Nanobody variants against a Kurthia HAD family hydrolase

Target, a HAD family hydrolase from Kurthia: MRFVFNLEETISFNGKIVSPYLTEMLTFLAEQGHETIFVSSKSIRDMMALLNKRFHHNKLIGGNGAVICYRGNVEQIVAFSTALFTQLKEIILKYDATYLIESDWDYAYTGGAYHRIINFVDPFKLAENLPIDAIPNAWKITILSASNRQGMIKELHTLKINMKLIDDGEMIEMTPPGLNKWNSLRTLGVQKRNYVVFGRDDDDVSMFDHAQYTVLIGKNPMLQQYADEVVEIDERIEPKIVETCKKLSVKYAVR

Starting nanobody, numbered sequentially along its chain: QVQLQESGGGSVQAGGSLTLSCAASGYTDNILVMGWFRQAPGKENEGVAAILTSWDRTTYADSVKGRFTISRDNAKDTVYLRMNSLKPEDTAIYYCASILLDLDNDYPKMYWGQGTQVTVSS

Predicted structure:
Amino acid sequence: MRFVFNLEETISFNGKIVSPYLTEMLTFLAEQGHETIFVSSKSIRDMMALLNKRFHHNKLIGGNGAVICYRGNVEQIVAFSTALFTQLKEIILKYDATYLIESDWDYAYTGGAYHRIINFVDPFKLAENLPIDAIPNAWKITILSASNRQGMIKELHTLKINMKLIDDGEMIEMTPPGLNKWNSLRTLGVQKRNYVVFGRDDDDVSMFDHAQYTVLIGKNPMLQQYADEVVEIDERIEPKIVETCKKLSVKYAVR
Amino acid sequence: QVQLQESGGGSVQAGGSLTLSCAASGYTDNILVMGWFRQAPGKENEGVAAILTSWDRTTYADSVKGRFTISRDNAKDTVYLRMNSLKPEDTAIYYCASILLDLDNDYPKMYWGQGTQVTVSS
């Protein structure tokens, strides 16, 4: 059976690396002949920081479905269309904005040399800072500053993009429209009704809707209607996740 | 804790070759990147080469591209820096470094070796 885990506040708590206890449970699932797949809103580099390196060659989905990886390679990127990216570049220029734009592995960055967004991800310069016009497949744009931020936000709302204010409204995060975590699982060869999913966020709905079995971690009104099982977050969260995984490992045993 | 042990430094004439090695020990499972920095007399510390320990990714400073090669042996938690066509300006103390990304900390956790001297005479 395929076990699909969202990372944030599902098996990685408080921004911490997945614990040794849960890491051994994930290893046990693999030993029983199951496959473990990881999904996150974070970049692939940030996901790799949350997972023991034994899982870095697994199927990984970053950017809420935008970045699809397997066997240590980026297999596919769901990027802004050429037309939409051209419009976004025009708006960036109009408002004299500074930014981080992420591509396959490289980026375009005009922020400060030690801004926290870049220094935690690429301290050894494993990726290259490219000019904005050299970015082939932009999948995320983060606006760090702008001359008229409210005017920029208003204009961005006229575009078909996913937009989120982050860092207490100081930054604007944008991703391509129509991102779908289920479609990213399909790209990796996952079949309808042939995986178990552990999730928490509204963005997990597409995976819950197509799963064989669904486990909701904590409370989410949108996911509640799709959940086969709910595990509440408390001091026993990790033992409860292990109990659920062991039960499902037996239920969906490979024969 | 990660501990780094460097070896392979020394003196060589211009055009010569050296290979540095760095063995990591301790809790190495969380090492994302290993690499080399160098500090020449009177200059700032600069990155030379780095390798991702889990994926097939390397990077090099422009000044060493085509002359230096970084490689890894994950079974030994060891990285190597093969330095060919050495020049007097490559003279520096070479430091092995590793980085663990820990999202509980606003800064990357970097571990450094003691450094090894490379001297290239003309």

All structures and outcomes here come from computational prediction, and none is measured in a lab.

Variant 1 carries Leu32Phe in CDR1 and Leu100Asp in CDR3. Leu32 rests against target Met48, while Leu100 has no consistent partner. The variant ranks better and becomes the incumbent. Phe32 keeps Met48 and adds target Ala49, His56, Phe124 and Leu126, though some neighboring contacts lapse. Asp100 stays off the target. The larger ring probably fills this mostly nonpolar patch more fully, but the two substitutions cannot be credited separately.

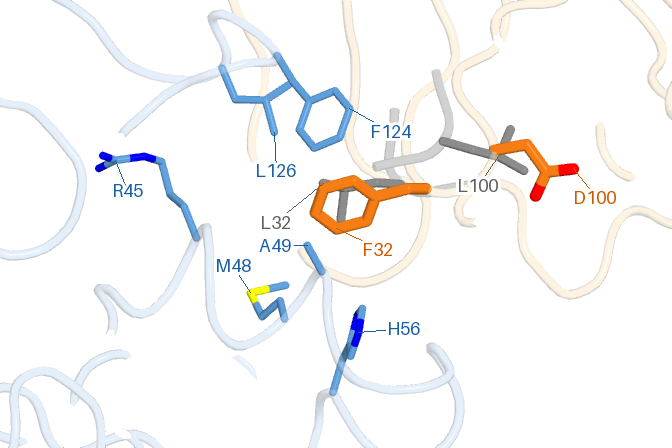
Leu32Phe and Leu100Asp, with old side chains gray, new ones orange, and target residues including Met48, Ala49, His56 and Phe124 blue. Here and below, any dashes link polar atoms that lie close in one sampled model; the text follows the consensus of the predictions, so the two can differ.

Variant 2 pairs Leu52Tyr in CDR2 with Ile99Met in CDR3. Leu52 touches target Trp105 and Leu126, and Ile99 touches target Phe124. Predicted binding is weaker. The nanobody shifts: Tyr52 keeps only Trp105, Met99 moves to target Phe120 and Pro123, and binder Phe32 loses Ala49, His56 and Leu126. Tyrosine may be too bulky for the space leucine occupies.

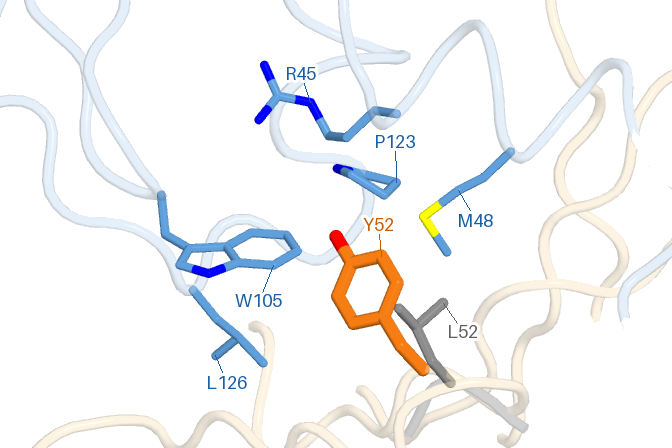
Leu52Tyr with target Arg45, Met48, Trp105 and Leu126.

Variant 3 makes Thr28Val and Val33Pro in CDR1. The Thr28 backbone hydrogen-bonds to target Lys53, and Val33 lies against target Leu126. It ranks far worse. No reliable binding arrangement emerges. Proline restricts the backbone and removes an amide hydrogen, so it may distort the segment that presents binder Phe32.

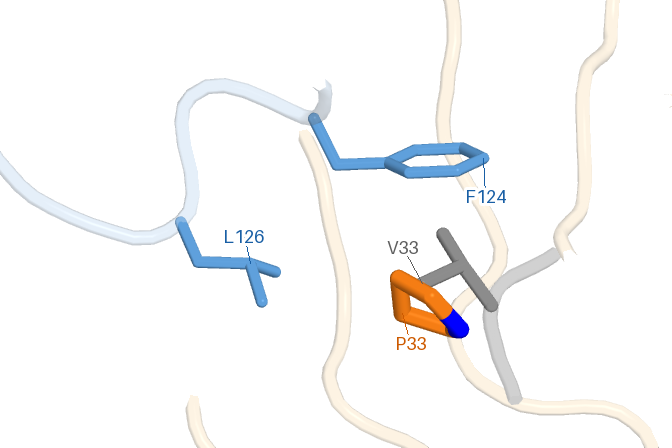
Val33Pro with target Phe124 and Leu126.

Variant 4 combines Leu52Phe with Leu101Pro in CDR3. Leu52 sits against target Trp105 and Leu126, and Leu101 against target Ile17 and Ala49. The predicted effect is negative. In a shifted pose, Phe52 meets target Arg45 and Trp105, while Pro101 only grazes Ala49. Binder positions 32, 33 and 52 all lose Leu126. An aromatic ring at 52 again seems to displace the nanobody, although the proline could contribute.

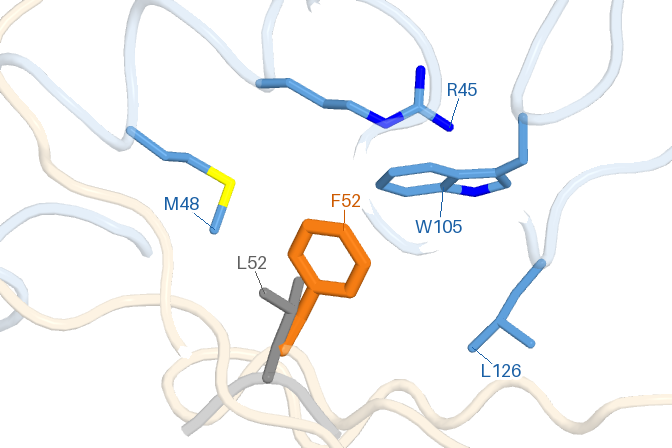
Leu52Phe with target Arg45, Met48, Trp105 and Leu126.

Variant 5 introduces Trp55Ser and Arg57Asp in CDR2. Trp55 nestles among target Ile44, Met48, His56, Cys69, Gly72 and Trp105 and hydrogen-bonds to the His56 backbone. Arg57 also leans on Trp105. Predicted binding is much weaker, and the nanobody cannot be placed with confidence. Serine would leave the tryptophan's pocket largely empty, and aspartate is probably a poor partner for an aromatic surface.

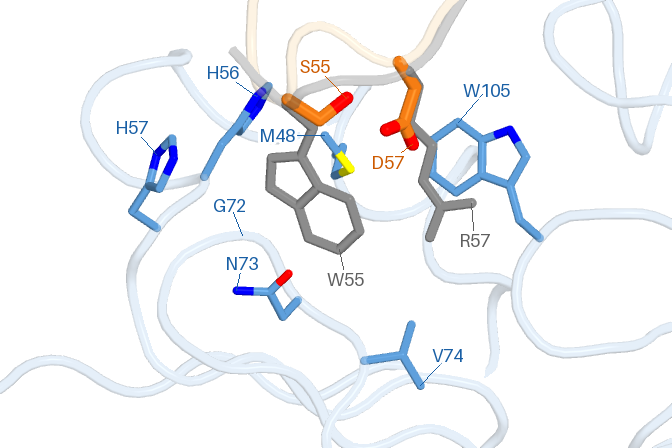
Trp55Ser and Arg57Asp, laid onto the incumbent's pose, with target Met48, His56, Gly72 and Trp105.

Variant 6 has Asn30Asp in CDR1 and Arg57Leu. Asn30 hydrogen-bonds to target Asn52, and Arg57 lies along target Trp105. This pair ranks better and is carried forward. Asp30 only brushes Asn52, while Leu57 keeps Trp105. Binder Val33 and framework Phe37 regain target Phe124, and binder Leu52 regains target Met48, though binder Phe32 and Trp55 shed some contacts. Leucine plausibly covers Trp105 without the cost of partly burying a charge, but its share of the gain is unknown.

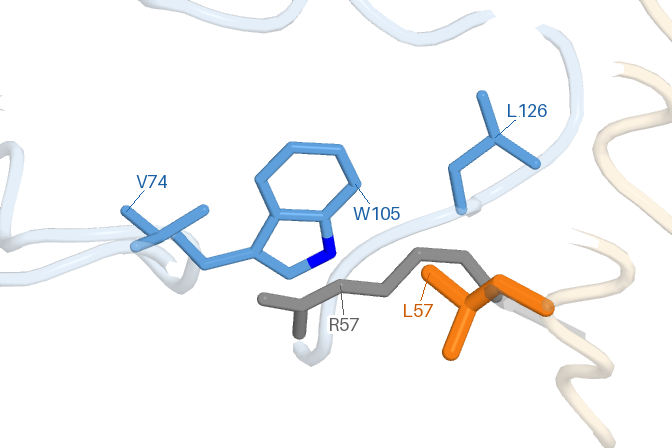
Arg57Leu with target Val74, Trp105 and Leu126.

Variant 7 joins Trp55Phe to Pro108Lys in CDR3. Trp55 fills its pocket, now including target His57 and Val74, and Pro108 touches target Ile17 and Ala49. The predicted effect is strongly negative. The complex has no dependable pose. Phenylalanine is smaller than tryptophan and cannot donate its hydrogen bond to target His56, while lysine may loosen CDR3 or bring charge to a nonpolar contact.

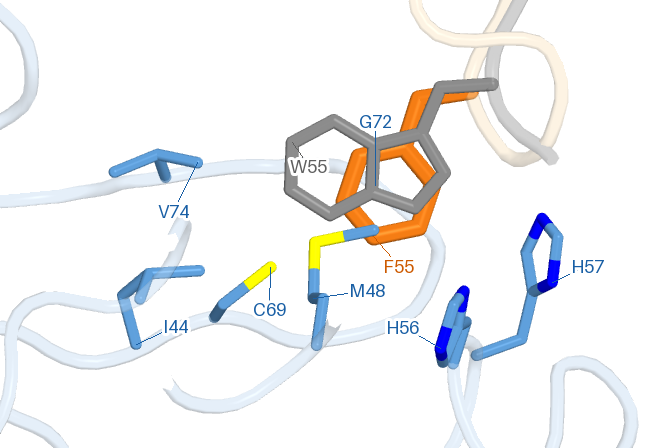
Trp55Phe with target Ile44, Met48, His56, Cys69 and Val74.

Variant 8 carries Asp30Tyr with Asn105Met in CDR3. Both old residues make only light contact, Asp30 with target Asn52 and Asn105 with target Ile17. It ranks far worse than the incumbent. Tyr30 reaches Ile17 and Met105 reaches target Ala49 and Leu50, but binder Asp29 and Ile31 lose their backbone hydrogen bonds to target Lys53, and binder Trp55 loses target His57. The new packing may come at the price of unseating CDR1.

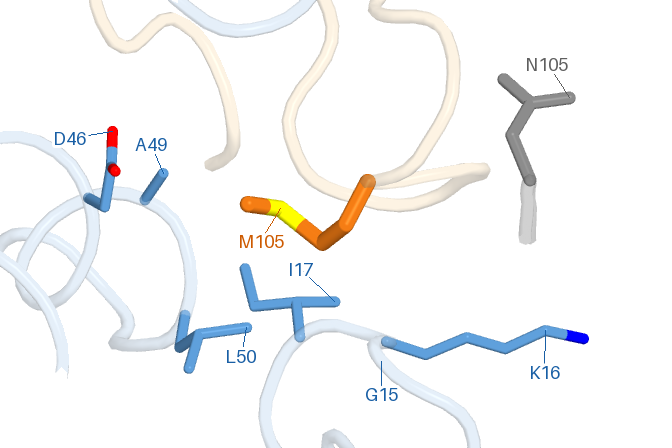
Asn105Met, with the old binder laid onto the new pose, near target Ile17, Ala49 and Leu50.

Variant 9 makes Leu101Ser and Lys109Gly in CDR3. Leu101 contacts target Ala49, and Lys109 has no lasting contact. Predicted binding is stronger, so this variant becomes the incumbent. Ser101 just skims target Ile17, as Gly109 does target Phe120. The pose moves, and binder Asp29 trades its bond to target Lys53 for hydrogen bonds to target Asn52 and a salt bridge with target Arg54. Target Glu128 parts from the like-charged binder Asp62 but also loses its salt bridge with binder Lys65. The smaller side chains may help indirectly, by letting CDR1 settle differently.

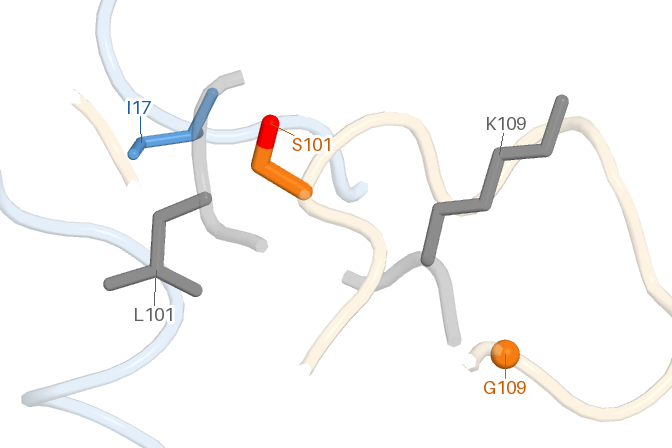
Leu101Ser and Lys109Gly, with the old binder laid onto the new pose and target Ile17 drawn.

Variant 10 brings Ser101Gln and Leu103Met to CDR3. Ser101 and Leu103 lightly touch target Ile17 and Gly15, respectively. The variant ranks worse. Gln101 meets target Ile17 and Asn52 and hydrogen-bonds to the target backbone at Met48, Ala49, Leu51 and Lys53, while Met103 reaches target Ser19 and Pro20. Binder Asp30 and Asp104 lose packing against target Ile17 and Lys16, respectively. The contacts look richer overall and do not explain the result.

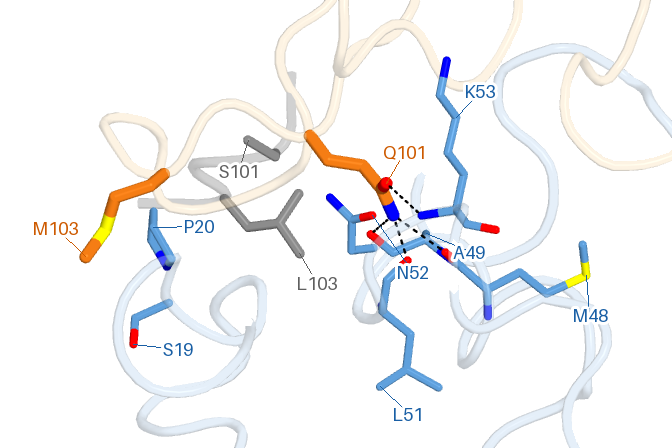
Ser101Gln and Leu103Met with target Ser19, Pro20, Ala49, Asn52 and Lys53.

Variant 11 combines Gly35Glu in CDR1 with Trp55Thr. Gly35 grazes target Phe124, and Trp55 occupies the pocket around target Met48, Cys69 and Trp105. Predicted binding is far weaker. No trustworthy pose is found. Threonine is probably too small for the pocket, and glutamate would put bulk and charge beside Phe124.

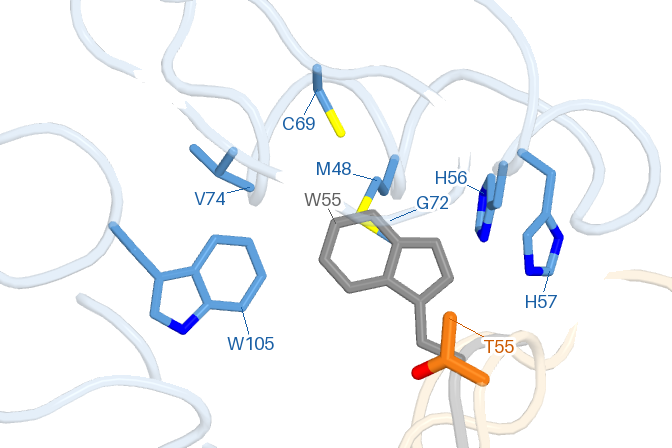
Trp55Thr, laid onto the incumbent's pose, with target Met48, His56, Cys69 and Trp105.

Variant 12 pairs Phe32Trp with Met110Val in CDR3. Phe32 contacts target Met48, Ala49 and His56, and Met110 covers target Pro123 and Phe124. The predicted effect is large and negative. Trp32 keeps the same partners, Val110 loses Pro123, and binder Asp29 loses its backbone bond to target Asn52. Binder Asp104 also loses packing against target Lys16. Tryptophan may crowd CDR1 and valine may be too short, but these modest changes hardly account for the size of the drop.

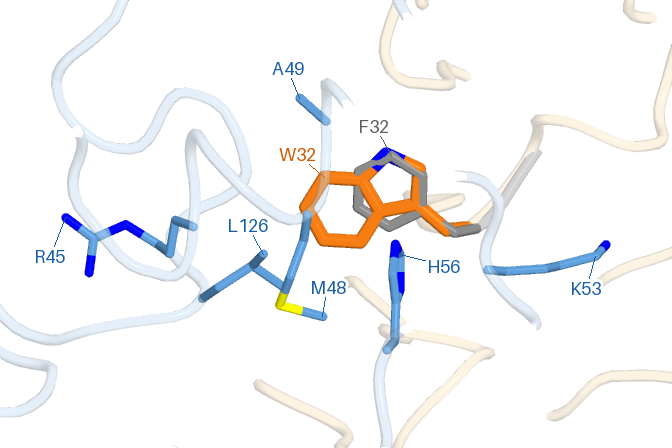
Phe32Trp with target Met48, Ala49, Lys53 and His56.

Variant 13 introduces Val33Thr and Pro108Ala. Val33 touches target Phe124 and Leu126, and Pro108 now rests on target Phe120. The pair ranks worse. Thr33 keeps only Phe124, and Ala108 leaves Phe120 for a faint contact with target Asn119. Binder Asn105 gains a backbone bond to target Gly15, while binder Asp104 loses packing against target Lys16. Both substitutions remove nonpolar surface, which may explain the decline.

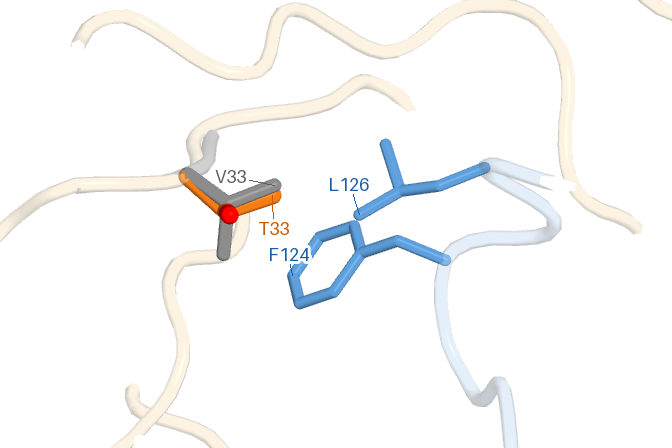
Val33Thr with target Phe124 and Leu126.

Variant 14 has Trp55Phe and Ser101Leu. Trp55 sits in its pocket, bonded to the target His56 backbone, and Ser101 skims target Ile17. Predicted binding is much weaker. Phe55 stays in the pocket but loses that bond along with target Ile44, Val74 and Trp105. Leu101 returns to target Ala49, the pose shifts, and binder Asp29 loses target Asn52 and Arg54. A new salt bridge from binder Asp106 to target Lys16 apparently does not compensate. Either the smaller ring or the restored leucine could be responsible.

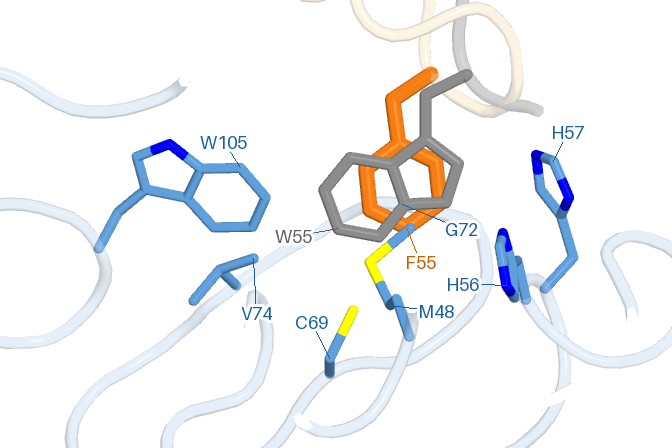
Trp55Phe with target Met48, His56, His57, Val74 and Trp105.

Variant 15 makes Asp30Leu and Met110Lys. Asp30 touches target Ile17 and hydrogen-bonds to target Asn52, while Met110 lies over target Pro123 and Phe124. It ranks far worse. Neither new side chain holds a contact in the altered pose, and binder Leu52 and Trp55 lose target Leu126 and Val74, respectively. The likely cause is mismatched chemistry, with a nonpolar residue at a hydrogen-bonding site and a charge at a nonpolar one.

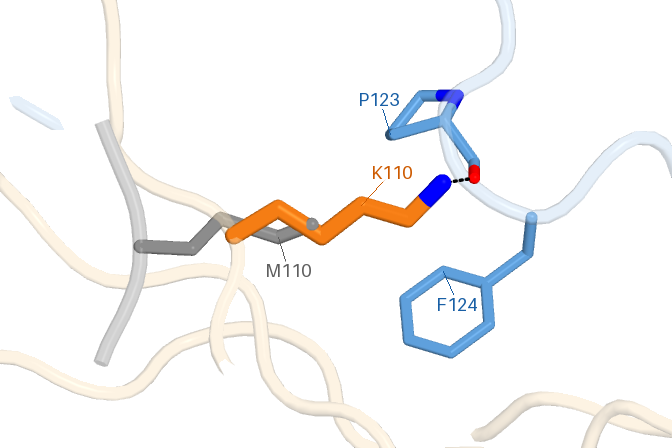
Met110Lys with target Pro123 and Phe124.

The best design overall is variant 9, which carries Asn30Asp, Leu32Phe, Arg57Leu, Leu100Asp, Leu101Ser and Lys109Gly. It ranks far better than the start, and its interface is predicted with confidence.

Final nanobody: QVQLQESGGGSVQAGGSLTLSCAASGYTDDIFVMGWFRQAPGKENEGVAAILTSWDLTTYADSVKGRFTISRDNAKDTVYLRMNSLKPEDTAIYYCASIDSDLDNDYPGMYWGQGTQVTVSS

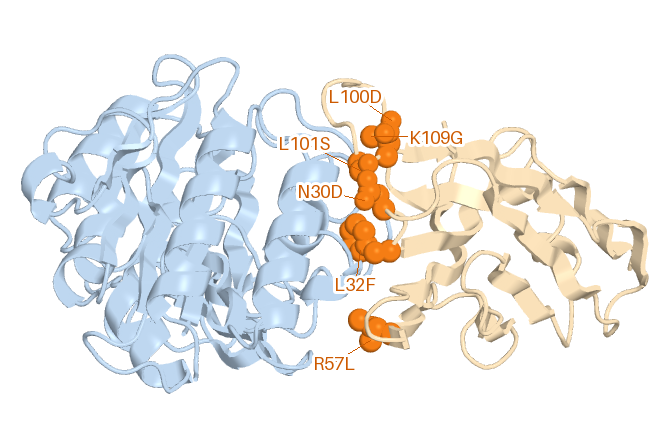
The final complex, with the target pale blue, the binder pale orange, and side chains that differ from the start as orange spheres.

The predictions favor a binder with a closely fitted nonpolar core. Tryptophan at 55 fills the pocket lined by target Ile44, Met48, Cys69, Val74 and Trp105 and bonds to the His56 backbone. Phenylalanine at 32 covers target Met48, Ala49 and His56, and leucines at 52 and 57 meet target Trp105. Binder Val33, Phe37, Ala50, Ala97, Ile99 and Met110 surround target Phe124. At the polar edge, the favored design has aspartates at 29 and 30 facing target Asn52, salt bridges from Asp29 and Asp104 to target Arg54 and Lys16, respectively, and a CDR1 backbone bond to target Lys53. Its CDR3 has small residues at 101 and 109 and proline at 108.

Because substitutions come in pairs, the lesson for any single position is an inference. The predictions most consistently disfavor replacing binder Trp55, even with phenylalanine. They also weigh against aromatic rings at 52, tryptophan at 32, proline or threonine at 33, large hydrophobic residues at 30, and charges beside target Phe124. Extra contacts at the rim do not by themselves bring stronger predicted binding.